# Redesigning a minibinder against glycine cleavage system H protein

The target was the lipoyl-binding domain of glycine cleavage system H protein from *Bacteroides thetaiotaomicron*. Its site offered two strand edges for backbone hydrogen bonding, flanked by aromatic, aliphatic and acidic side chains. The 94-residue binder met this surface with a loop, a sheet and a helix.

Target sequence: IAYVGITDYAQEQLGDIVFVDIPTVGETLEAGETFGTIEVVKTISDLFLPLAGEILEQNEALEENPELVNKDPYGEGWLIKMK

Starting binder: GNYYDEGRPVVSNQYIIFEDEDELVVSDNDVLEFFRRDKRIRRLISISLEEVRGRTVIIFDFKSAGLSPSERRNIMVESTTKFVDFIEEKARNR

The two are predicted to dock like this:
């Protein structure tokens, strides 16, 4: 079981995150495939899967509180849980 | 950074947190040993460990700028895959 998120540096470079879209929950993907997107005020960024595996869950807290990615990237701001 | 390949920025700096099972203990010494074995990755990627809420967070960041989004994705995937394989191998041998 692994959690994947973006680093504190990455969230600073992106800016205020307004939406996280993980349409791949339940799918098995290869390393390097796009598993989702992060939307900031002016652009949308792709998220690459760092390891091959099954996307088990997305972080549902980000639906109402996407700013957790900015405020607590290594804690409550995780993006997906995978195996 | 270098975000505009294919008309969309790509998030290039990611982290992985493994849930604590007795098999996956990672230390700074493991990072150093990994880099002794793969000096090409050492030049391209930094691997850092932080403790957050009792879990070890493995942080993979790029050391160099100027790579295309495709190159950054490939190097990140290679680095994460190789480091995780290394750590899992060490856990099996402990």
């Amino acid at each position: 079981i692994a959690y994947v998120g973006i680093t504190d540096y990455a969230q600073e470079q992106l800016g205020d995150i307004v939406f996280v879209d993980i349409p791949t929950v339940g799918e098995t993907l290869e390393a390097g495939e796009t598993f989702g997107t992060i939307e900031v005020v002016k652009t949308i960024s792709d998220l690459f899967l760092p390891l091959a595996g099954e996307i088990l869950e997305q972080n549902e807290a980000l639906e109402e509180n996407p700013e957790l990615v900015n405020k607590d990237p290594y804690g409550e701001g995780w993006l997906i849980k995978m195996k | 950074g270098n975000y505009y390949d294919e008309g969309r920025p790509v998030v290039s700096n990611q982290y992985i947190i493994f849930e604590d099972e007795d098999e996956l203990v990672v230390s700074d010494n493991d990072v150093l040993e990994f880099f002794r074995r793969d000096k090409r990755i050492r030049r391209l990627i930094s691997i850092s460990l932080e403790e957050v809420r009792g879990r070890t967070v493995i942080i993979f960041d790029f050391k160099s700028a100027g790579l295309s989004p495709s190159e950054r994705r490939n190097i990140m995937v290679e680095s994460t895959t190789k480091f995780v394989d290394f750590i899992e191998e060490k856990a099996r041998n402990r």

All structures and changes in binding described here were computational predictions rather than observations. Each mutant was compared with the parent sequence, the best design at that point, and every mutation was in the binder.

## 1. Position 81

Mutating threonine 81 to phenylalanine was predicted to be harmful. This threonine, in the third helix, only grazed the target's Ala31, Pro50 and Leu51. The mutant could not be placed reliably, so crowding by the ring remained a guess.

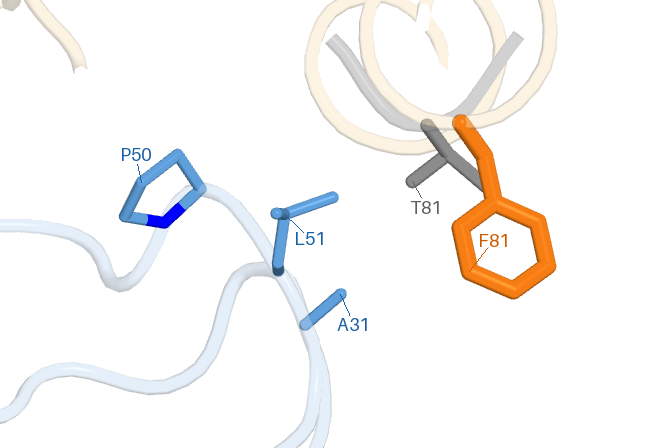
Threonine 81 (gray) to phenylalanine (orange), with target Ala31, Pro50 and Leu51 (blue). Each close-up shows one of several predicted models, with close polar atoms joined by dashes; only those that persist from model to model count as bonds in the text.

## 2. Positions 9 and 16

Together, proline 9 to lysine and isoleucine 16 to leucine were predicted to be harmful. The loop proline had touched target Thr43 and made a backbone hydrogen bond with Asp46, while the first-strand isoleucine lay against target Leu51. No dependable complex emerged, and neither mutation could be blamed alone.

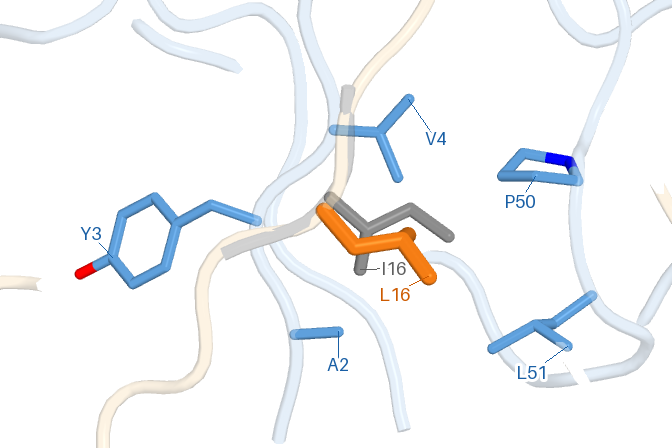
Isoleucine 16 to leucine, with target Val4, Pro50 and Leu51.

## 3. Position 19

Glutamate 19 to alanine came out as harmful in the prediction. From the first strand, glutamate had rested against target Tyr3 and hydrogen-bonded to it. A methyl group probably offered too little there, though the mutant's placement was uncertain.

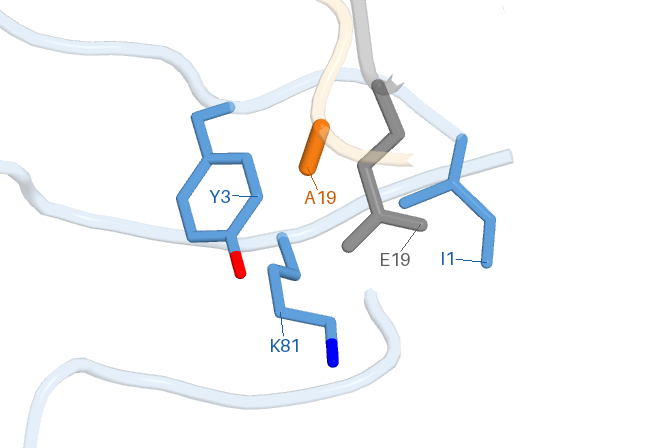
Glutamate 19 to alanine, near target Ile1, Tyr3 and Lys81.

## 4. Position 80

Changing threonine 80 to leucine was predicted to do harm. This helical threonine touched target Pro50 and hydrogen-bonded to its backbone. Leucine's lack of a hydroxyl was a plausible cause, with no trustworthy mutant structure to confirm it.

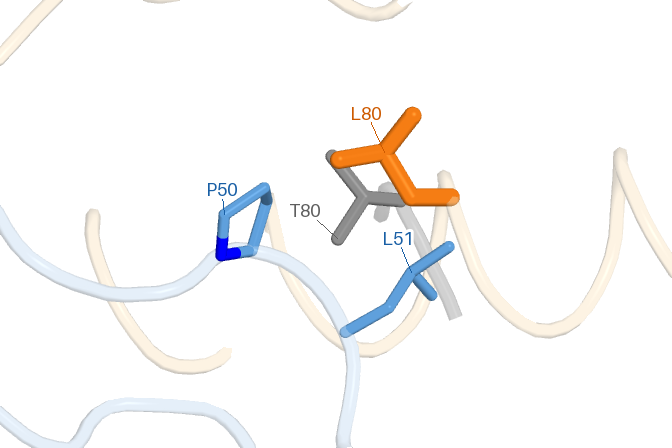
Threonine 80 to leucine, beside target Pro50 and Leu51.

## 5. Position 53

Arginine 53 to glutamate, a charge reversal in a loop, was predicted to be harmful. Arginine had formed a salt bridge with target Asp72. The new arrangement was unresolved, but two nearby carboxylates would be expected to repel.

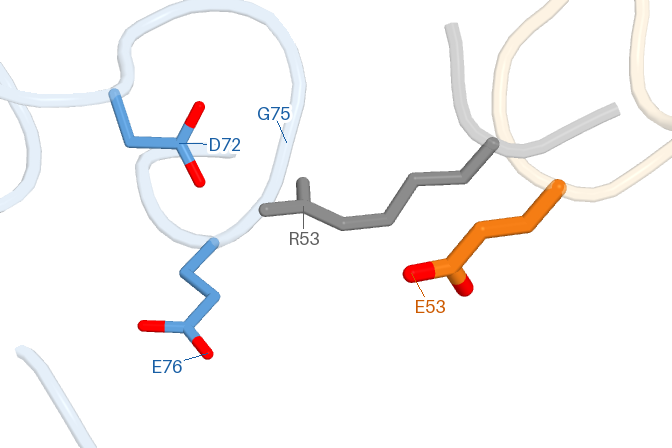
Arginine 53 to glutamate, with target Asp72, Gly75 and Glu76.

## 6. Position 57

The prediction for valine 57 to leucine was severely harmful. Valine sat in the third strand against target Tyr74, and the mutant had no convincing placement. The short, beta-branched side chain may have suited both the strand and the available space.

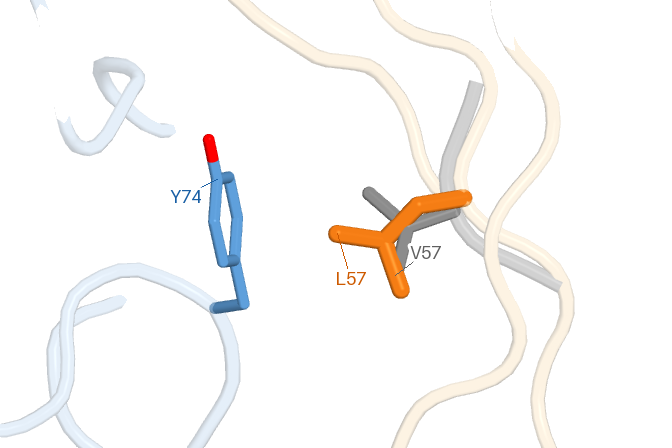
Valine 57 to leucine, beside target Tyr74.

## 7. Position 8

Arginine 8 to lysine was predicted to be harmful. The loop arginine lay against target Ile44 and formed a salt bridge with Asp46. Lysine kept the charge yet gave no reliable complex, leaving the loss unexplained.

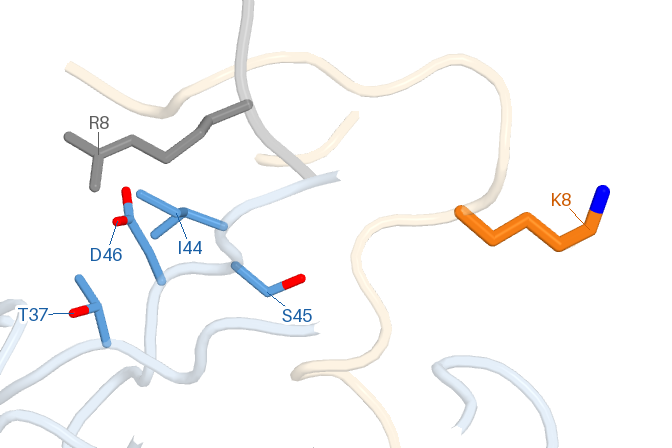
Arginine 8 to lysine, laid onto the earlier design's pose, with target Thr37, Ile44, Ser45 and Asp46.

## 8. Position 10

Valine 10 to leucine was predicted to be very helpful, and this mutant became the parent sequence. Valine had touched only target Phe48, whereas leucine also reached Asp46, perhaps seating the loop more snugly. Elsewhere, binder Asp61 gained packing and a hydrogen bond with target Thr7, so the benefit may have extended beyond the loop.

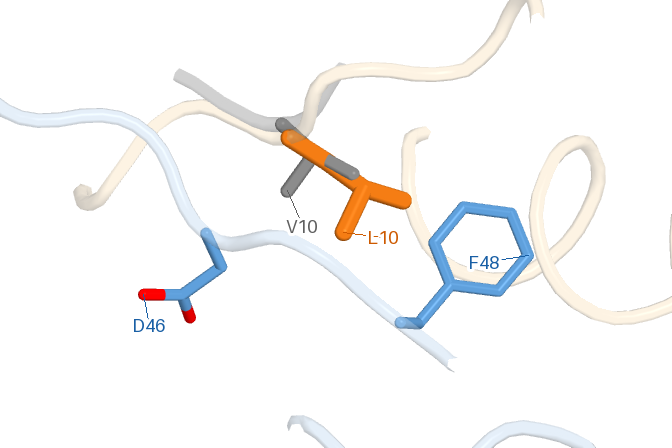
Valine 10 to leucine, with target Asp46 and Phe48.

## 9. Positions 14 and 62

Glutamine 14 to phenylalanine with phenylalanine 62 to methionine was predicted to be helpful, and both were carried forward. In the first strand, binder Phe14 gave up glutamine's hydrogen bond to the target's Phe48 backbone, kept packing against Phe48 and Pro50, and added the hydrophobic Ile6 and Leu47.

Position 62, in the third strand, had no lasting target contact in either form, and binder Ile16 lost touch with target Pro50. Burial of the new ring was a plausible explanation, but neither mutation was tested alone.

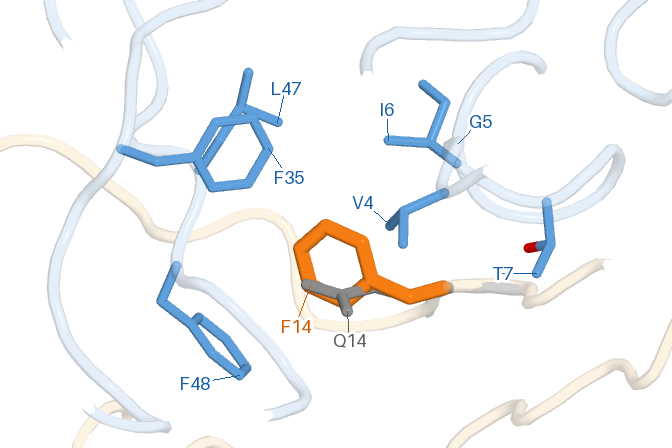
Glutamine 14 to phenylalanine, among target Ile6, Phe35, Leu47 and Phe48.

## 10. Position 59

Isoleucine 59 to tryptophan was computed to be very harmful. This third-strand isoleucine fitted against target Thr7 and Tyr74. An indole was probably too bulky there, although the mutant could not be positioned with confidence.

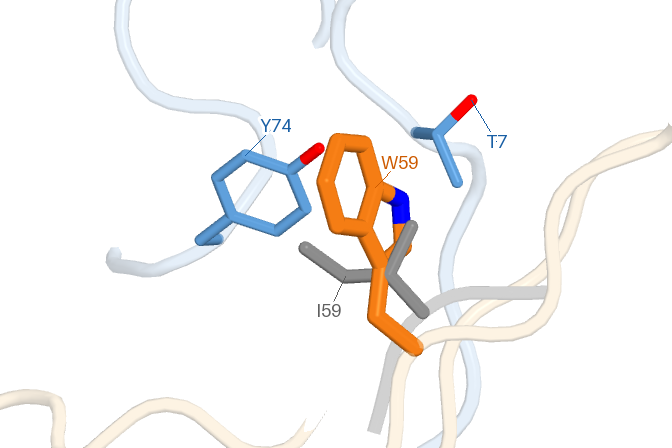
Isoleucine 59 to tryptophan, with target Thr7 and Tyr74.

## 11. Position 14

Phenylalanine 14 to tyrosine was predicted to be harmless but no better, so phenylalanine stayed. Tyrosine kept the contacts with target Ile6, Leu47, Phe48 and Pro50 and added a hydrogen bond to the Phe48 backbone. That bond may only have repaid the cost of removing the hydroxyl from water.

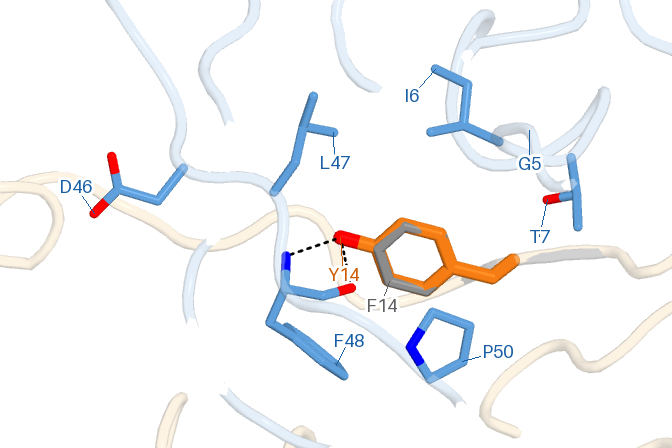
Phenylalanine 14 to tyrosine, among target Ile6, Leu47, Phe48 and Pro50.

## 12. Position 18

In the prediction, phenylalanine 18 to leucine was harmless, and the parent sequence stood. The first-strand ring had rested on target Ala2, whereas leucine merely brushed Ile1 and Ala2. That packing apparently contributed little.

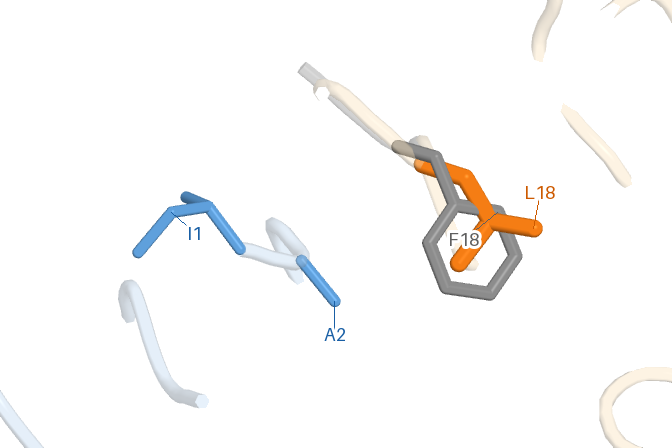
Phenylalanine 18 to leucine, near target Ile1 and Ala2.

## 13. Position 88

Glutamate 88 to arginine was predicted to be helpful and joined the parent sequence. Neither side chain, in the third helix, touched the target consistently, so contacts did not explain the gain. A more positive binder might have suited this acidic target at longer range.

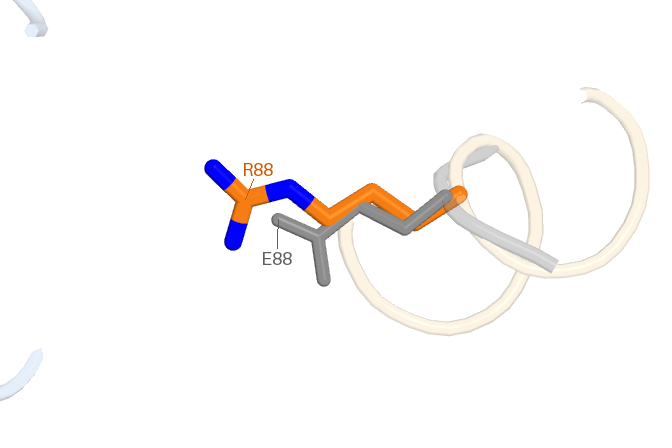
Glutamate 88 to arginine, with no target residue close enough to draw.

## 14. Position 15

Mutating tyrosine 15 to phenylalanine was computed to be harmless, without benefit, and tyrosine was retained. This first-strand residue lost its hydrogen bond to the target's Pro73 backbone but kept its packing and backbone pairing with Gly5, and also reached target Trp78. Binder Phe14 lost contact with target Leu47. The hydroxyl seemed dispensable while the ring remained.

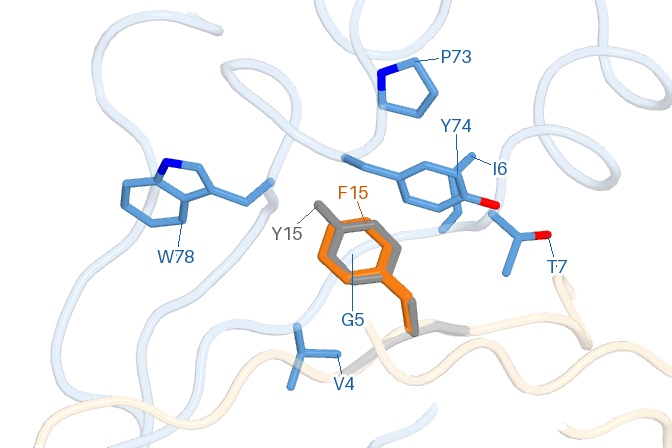
Tyrosine 15 to phenylalanine, with target Gly5, Pro73, Tyr74 and Trp78.

## 15. Position 61

Aspartate 61 to proline was predicted to be strongly harmful. The hydrogen bond and packing with target Thr7 disappeared, and proline, lacking an amide hydrogen, may also have distorted the third strand. Binder Asn13 gained a hydrogen bond to Thr7, and binder Phe14 traded target Pro50 for Val4 and Phe35, but these shifts evidently did not compensate.

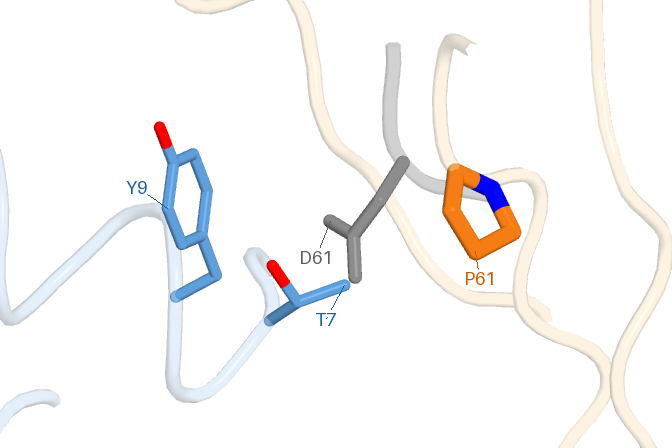
Aspartate 61 to proline, beside target Thr7 and Tyr9.

## 16. Position 76

For methionine 76 to tryptophan, the predicted effect was very harmful. Both side chains reached from the helix to target Phe48, but binder Val11, Tyr15 and Ile59 lost contact with target Leu14, Val4 and Thr7, respectively. The rigid indole may have levered the binder out of position.

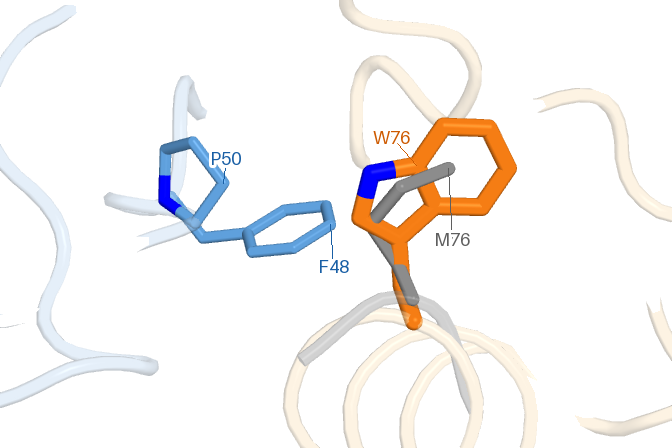
Methionine 76 to tryptophan, with target Phe48 and Pro50.

## 17. Position 8

Arginine 8 to alanine was predicted to be harmless, though it brought no gain and was not kept. Alanine lost the target's Ile44 and the salt bridge to Asp46, which it only skimmed. The bridge therefore seemed unnecessary here. Lysine had been tried in an earlier parent sequence, which may have been less tolerant of change.

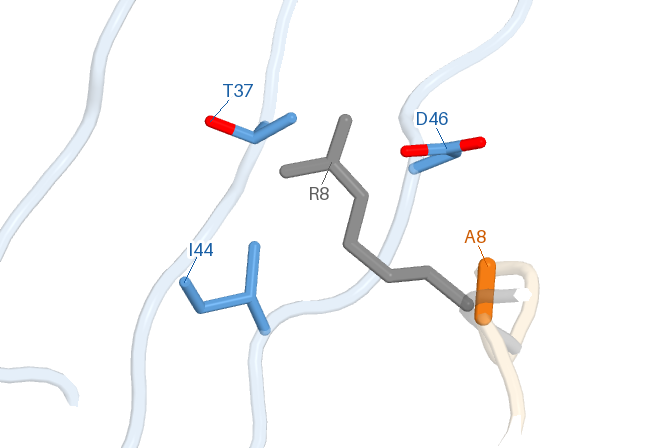
Arginine 8 to alanine, near target Thr37, Ile44 and Asp46.

## The final design and what the target favored

The best design was mutant 13, carrying valine 10 to leucine, glutamine 14 to phenylalanine, phenylalanine 62 to methionine and glutamate 88 to arginine. It was predicted to be far better than the start, with a confidently modelled interface.

Final binder: GNYYDEGRPLVSNFYIIFEDEDELVVSDNDVLEFFRRDKRIRRLISISLEEVRGRTVIIFDMKSAGLSPSERRNIMVESTTKFVDFIREKARNR

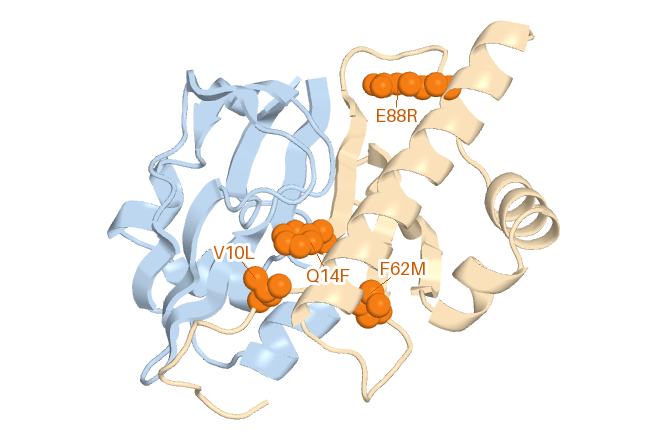
The final complex, with the target pale blue, the binder pale orange and the mutated side chains as orange spheres.

The modelled interface rested on backbone hydrogen bonds from binder Pro9 and Val11 to target Asp46, and from binder Asn13, Tyr15, Ile17 and Glu19 to the target's Ile1–Thr7 segment. On that framework, the predictions favored leucine over valine at binder position 10 and arginine over glutamate at 88. They accepted phenylalanine or tyrosine at 14 and 15, although the gain at 14 came together with Met62. Smaller side chains were tolerated at 18 (leucine) and 8 (alanine).

The predictions also favored keeping the binder's polar Glu19, Arg53, Asp61 and Thr80, its compact Val57 and Ile59 against target Tyr74, and its flexible Met76 against target Phe48. They disfavored phenylalanine at 81 and lysine at 8, and most strongly leucine at 57, proline at 61 and tryptophan at 59 or 76.